Fitting a nanobody to a helical surface of a putative pterin-4-alpha-carbinolamine dehydratase

A phenylalanine presents its aromatic ring from a helix of the target, a putative pterin-4-alpha-carbinolamine dehydratase from Paenibacillaceae. Around it lies a mostly helical site of mixed greasy and charged side chains, and the binder facing it is a 120-residue nanobody. Every structure and binding outcome here is a computer prediction, with nothing measured.

Target sequence: MGSQSVRLEPAVIDERLSELEGWERTDGQWIERVFRLNSFPAAIQWVNTIAEQAEVMNHHPRIVIDYKRVTVQLTTHDANGLTERDLFAARQFNARFETFG

Starting nanobody sequence: QVQLQESGGGLVQPGGSLRLSCAASGSIGRIFLMGWYRQTPGNQRELVATILGSSTIKYADSLKGRFTISRENAENTVYLQMNSLKPEDTAIYYCKYEVLESPTYIEDYWGQGTQVTVSS

Residues are numbered sequentially along each chain, without an antibody numbering scheme. At the start, the binder's CDR3 loop covers that phenylalanine, target Phe88, and uses Glu98 to form a salt bridge with target Arg96. CDR1 lies against target Val56, while CDR2 hydrogen-bonds to target Glu52. Each step edits the working design, the best so far, and is judged against it.

The first step makes L33K and T104D, and the predicted association is strongly disfavored. In the starting design, binder Leu33 in CDR1 only grazes target Arg96, while Thr104 in CDR3 rests against target Gln4, Glu84, Arg85 and Phe88. The variant has no reliable pose. Lysine near Arg96 and aspartate near Glu84 could each bring like charges together, so either may be responsible. Both edits are dropped.

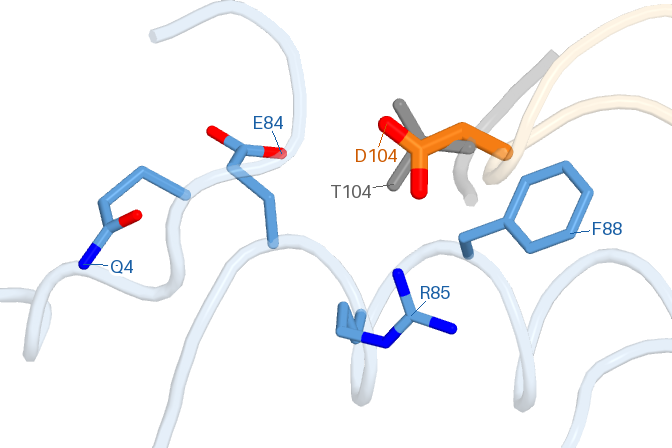
T104D beside target Gln4, Glu84, Arg85 and Phe88, with the old side chain gray, the new one orange and target residues blue. The close-ups each come from a single predicted structure, whose polar contacts are dashed; the description keeps to bonds found in a majority of the models.

Under G53D and S55V, both in CDR2, modelled binding is far worse, and no convincing complex forms. Binder Gly53 lies at the edge of target Glu52 and Val56, and Ser55 hydrogen-bonds to Glu52. Aspartate would put an acid beside an acid, and valine has no hydroxyl to offer the carboxylate. The starting design stays.

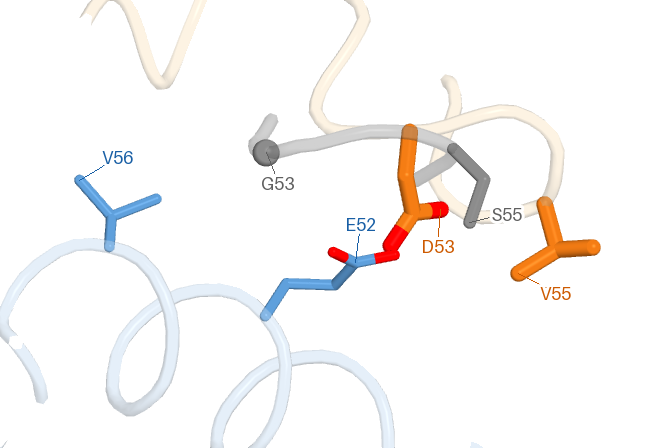
G53D and S55V near target Glu52 and Val56.

R30Y, I31F and F32Y together appear to impair predicted binding severely. Binder Arg30 hydrogen-bonds to the backbone of target Glu55 and Val56, Ile31 brushes Val56, and Phe32 lies across target Gln53, Val56, Met57, Gln92 and Arg96. With three consecutive aromatic residues in CDR1, the binder cannot be placed with confidence. Crowding or the loss of the arginine's bonds could explain this, and the edits are discarded.

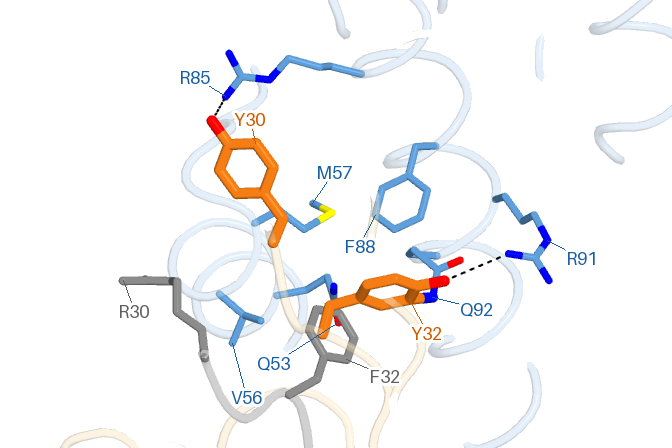
F32Y and R30Y with target Gln53, Val56, Met57, Phe88 and Gln92.

For T104V and I106L, the computed outcome is positive for binding. Binder Val104 keeps the threonine's neighbors, target Gln4, Glu84, Arg85 and Phe88, and Leu106 meets Phe88 as the isoleucine did. Valine resembles threonine with a methyl in place of the hydroxyl, which may suit the aromatic ring, although the reshaped side chain at 106 could matter as much. The gain comes despite the loss of a hydrogen bond from the backbone of binder Ser55 to target Glu52. Both edits enter the working design.

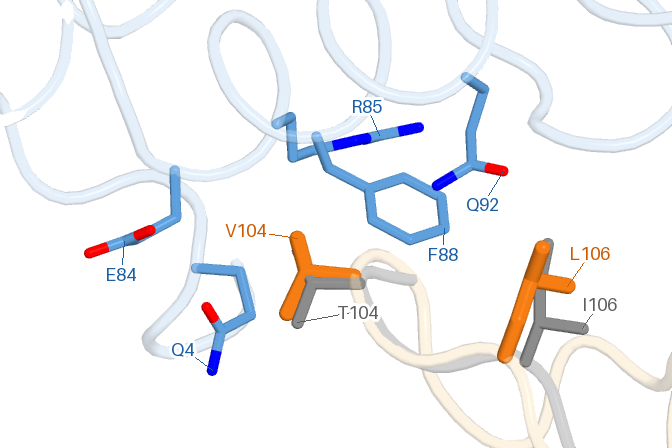
T104V and I106L with target Gln4, Glu84, Arg85, Phe88 and Gln92.

A binder with F32W and L106F is predicted to bind far worse than the working design. Binder Phe32 already touches target Gln53, Val56, Met57 and Gln92, and Leu106 sits against target Phe88. Both replacements are larger and rigid, and the variant finds no dependable pose, perhaps because one or both overfill the space. Neither is kept.

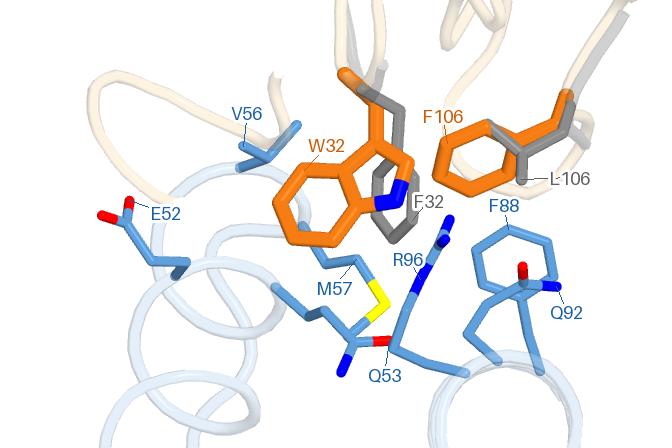
F32W and L106F with target Gln53, Val56, Met57, Phe88 and Gln92.

For the binder carrying F32W, L33V and L106G, the computed association is heavily disfavored, again without a trustworthy pose. Glycine removes the side chain that meets target Phe88, and valine shortens the one skimming target Arg96. Tryptophan at binder position 32 is common to this step and the last, which makes it a suspect, though it is never tested alone. The working design stands.

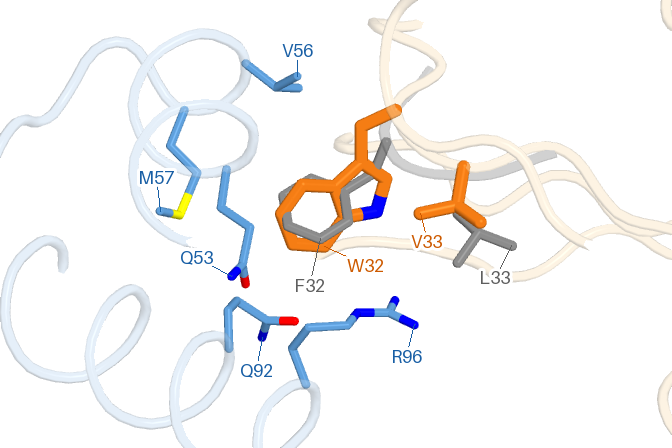
F32W and L33V with target Gln53, Val56, Met57, Gln92 and Arg96.

Under S54G and T56R, predicted binding is much worse. Binder Ser54 grips target Glu52 through both backbone and side chain, while binder Thr56 is only marginally in contact with target Thr49 and Glu52. Glycine gives up the hydroxyl and may loosen CDR2. An arginine could in principle pair with Glu52, but no credible complex emerges, and the pair is rejected.

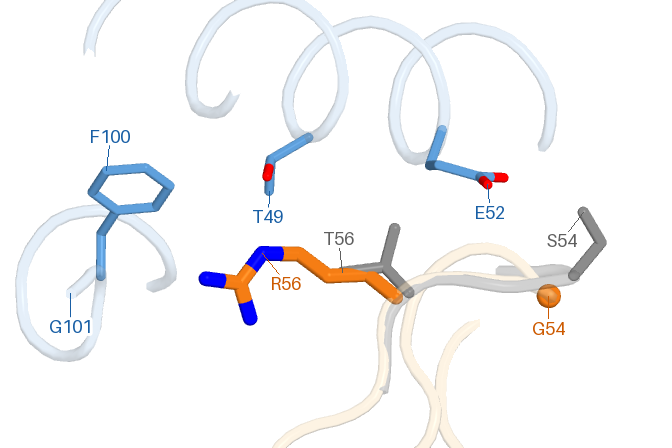
T56R and S54G with target Thr49, Glu52, Phe100 and Gly101.

L33D with K58L appears to damage modelled binding badly, leaving the pose unresolved. Leucine cannot reproduce the hydrogen bond from binder Lys58 to the backbone of target Thr99. Aspartate might seem a good partner for target Arg96, but binder Leu33 hardly reaches that residue, and its main role may be to support the nanobody's own loops. These edits are dropped too.

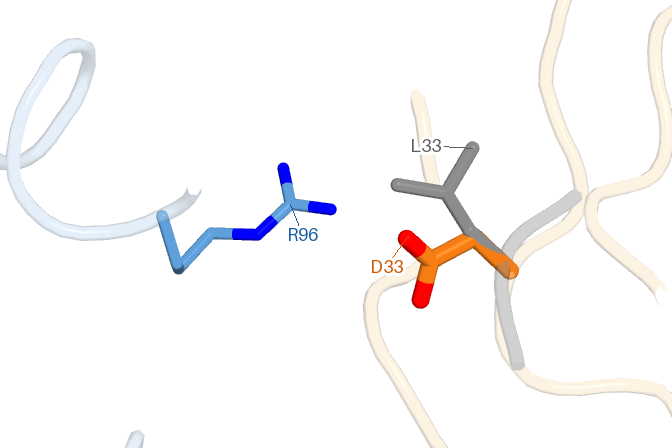
L33D near target Arg96.

With I31V, S54T and L100E, the computed outcome is strongly negative for binding, and no pose is reliable. Binder Leu100 normally lies against target Val56 and Phe88, a greasy spot where glutamate would lose water without an obvious partner. The other edits trim a residue that skirts Val56 and add a branch to a serine bonded to target Glu52. The charge is the likeliest culprit on chemical grounds, and none of the three is retained.

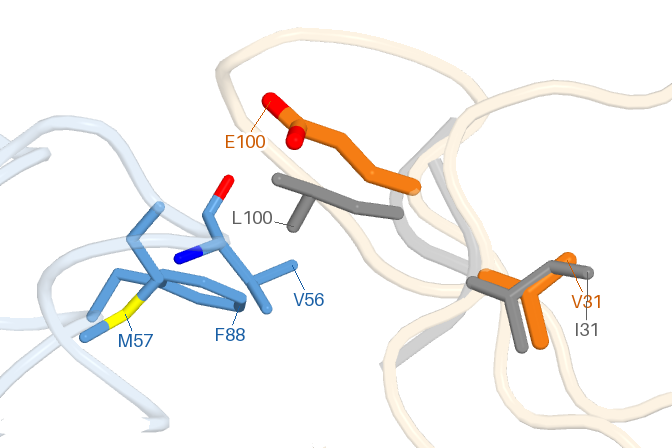
L100E and I31V with target Val56, Met57 and Phe88.

Relative to the working design, L33I with G53S is expected to bind far worse. The original residues make only glancing contact, binder Leu33 with target Arg96 and Gly53 with target Glu52 and Val56, so the contacts do not explain why the pose becomes uncertain. Glycine permits backbone angles that serine resists, and isoleucine branches closer to the backbone than leucine, so loop shape may be at issue. Both are set aside.

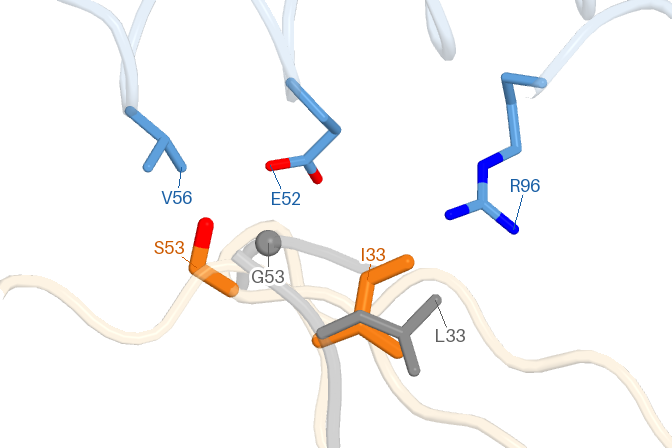
G53S and L33I with target Glu52, Val56 and Arg96.

For the binder carrying F32L and T56V, the predicted association is favored over the working design. Binder Leu32 keeps target Gln53 and Val56 but no longer reaches Met57 or Gln92, and binder Leu52 loses touch with Gln53. Meanwhile the binder's new Val56 settles against target Glu52, which the threonine only brushed. A smaller side chain at 32 may let the loops seat better, consistent with the poor variants containing tyrosine or tryptophan there, but the valine may contribute as well. Both are carried forward.

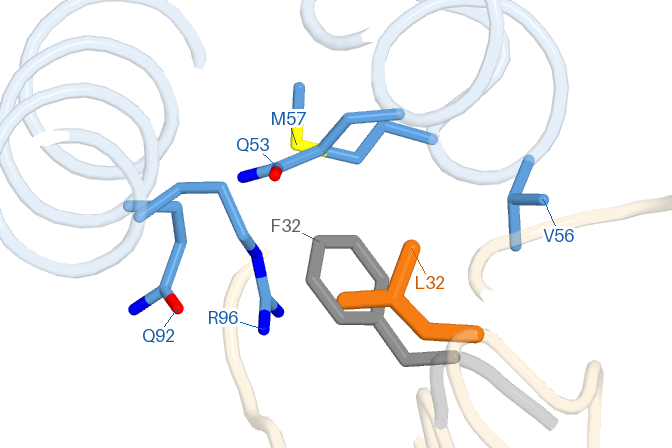
F32L with target Gln53, Val56, Met57, Gln92 and Arg96.

Under I31L and Y105G, computed binding is far worse. Binder positions 31 and 105 remain on the fringes of target Val56 and Phe88 respectively, while binder Val104 loses contact with target Gln4. So small a change in contacts hardly accounts for the drop, though glycine may make CDR3 too flexible. The working design is unchanged.

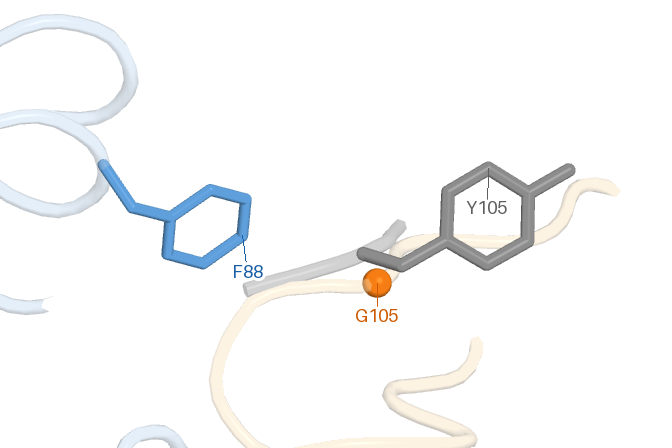
Y105G near target Phe88.

L52R, G53D and Y105K appear to impair predicted binding greatly. Binder Leu52 had been lodged against target Thr49, Glu52 and Arg96, with Gly53 and Tyr105 at the rim of the site. The variant docks differently: Arg52 forms a salt bridge with target Glu32 and leans on Val34, while Asp53 and Lys105 graze target Arg69 and Tyr67. Three new charges may be incompatible with the original site, and the new salt bridge does not compensate. The variant is abandoned.

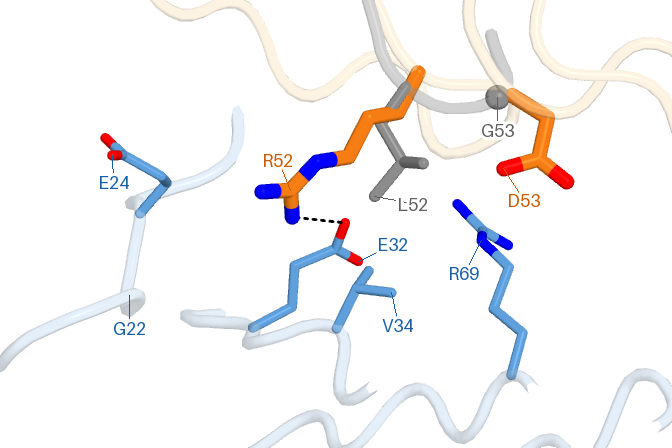
L52R and G53D with target Gly22, Glu24, Glu32, Val34 and Arg69.

For R30K and V104T, the computed outcome is about flat for binding. Binder Lys30 still touches target Val56 and hydrogen-bonds to its backbone, but lacks the arginine's bond to Glu55. Thr104 keeps target Glu84, Arg85 and Phe88 while losing Gln4, and binder Leu100 slips off target Val56. The edits may each be harmless or may offset one another, and neither is adopted in this step.

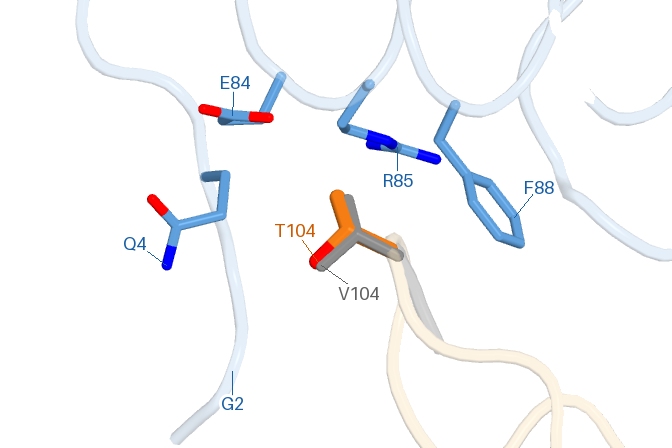
V104T with target Gln4, Glu84, Arg85 and Phe88.

Relative to the working design, the combination of R30K, Y105H and D108N is predicted to bind better. Lys30 again holds target Val56 without the bond to Glu55. Binder His105, like the tyrosine, just reaches target Phe88, and position 108 has no lasting target contact as either aspartate or asparagine. No added contact explains the gain, although removing a negative charge could alter CDR3 or its electrostatics. All three edits join the working design.

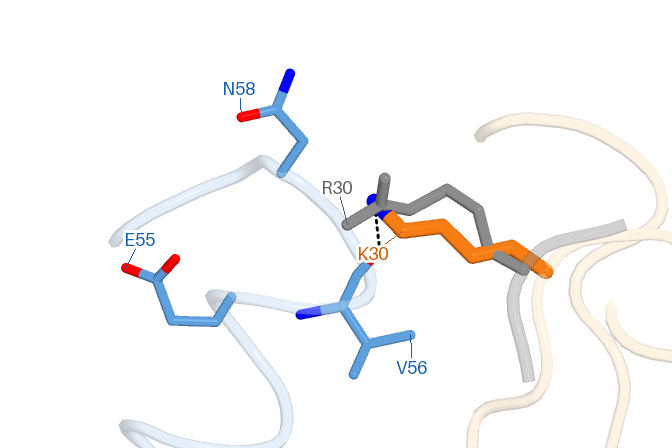
R30K with target Glu55, Val56 and Asn58.

With V99L and E101M, the modelled association is favored over the working design. Neither binder position keeps steady contact with the target, before or after. They flank Leu100, however, so a change in shape or the loss of a charge may help CDR3 present that residue to target Val56 and Phe88. Both edits are kept.

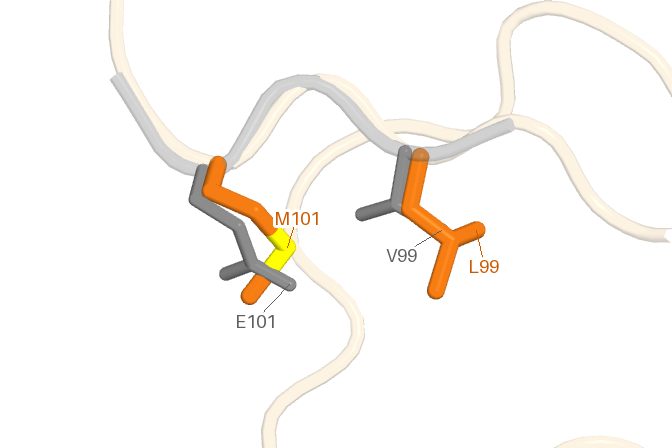
V99L and E101M, with no target residue close enough to be drawn.

Under I31F and K58Q, predicted binding is worse. Binder Phe31 merely skims target Val56, as the isoleucine did, so its extra bulk buys no contact. Gln58 loses the lysine's hydrogen bond to the backbone of target Thr99 and lies loosely near Thr99 and Gly101. That lost bond is a plausible cause, since the leucine tried here cannot make it either, but neither replacement is tested alone. Both edits are dropped.

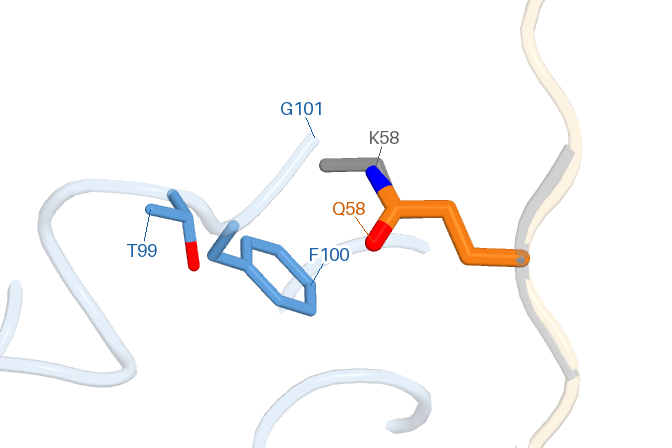
K58Q with target Thr99, Phe100 and Gly101.

The best design therefore carries R30K, F32L, T56V, V99L, E101M, T104V, Y105H, I106L and D108N. It is predicted to bind far better than the starting nanobody, with a confidently modelled interface.

Final nanobody sequence: QVQLQESGGGLVQPGGSLRLSCAASGSIGKILLMGWYRQTPGNQRELVATILGSSVIKYADSLKGRFTISRENAENTVYLQMNSLKPEDTAIYYCKYELLMSPVHLENYWGQGTQVTVSS

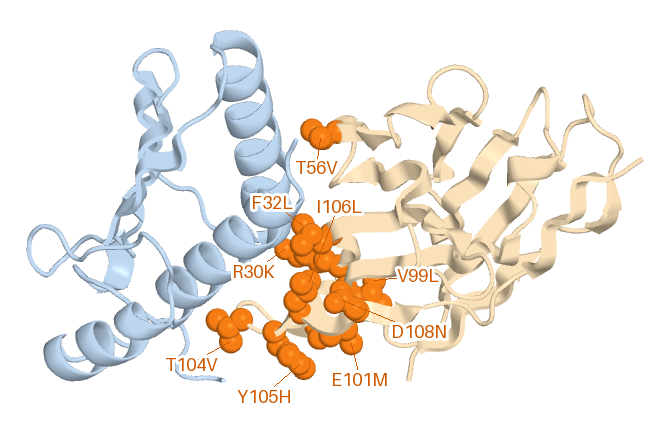
The final complex, with the target pale blue, the binder pale orange and side chains that differ from the start as orange spheres.

For this target, the predictions favor medium-sized aliphatic side chains over the greasy parts of the site. Binder Leu100, Val104 and Leu106 surround target Phe88, with Leu100 also reaching target Val56 and Met57, and binder Pro103 resting against target Gln4 and Arg85. Leu32 covers target Gln53 and Val56, and Leu52 lies along target Thr49, Glu52 and Arg96.

Polar anchors complete the predicted interface. Target Glu52 takes hydrogen bonds from binder Ser54 and Ser55, with the binder's Val56 alongside, and target Arg96 pairs with binder Glu98. Lysine or arginine at binder position 30 bonds to the backbone of target Val56, and lysine at 58 to that of Thr99.

The predictions argue against tyrosine or tryptophan at binder position 32, charges at 52, 100 or 104, glycine at 105 or 106, and loss of the serines or Lys58. They also favor leaving Ile31, Leu33 and Gly53 alone, since every variant that alters one fares worse despite their slight contacts. Because the edits always come in groups, these preferences are inferences from combinations, and no single edit is shown to be decisive.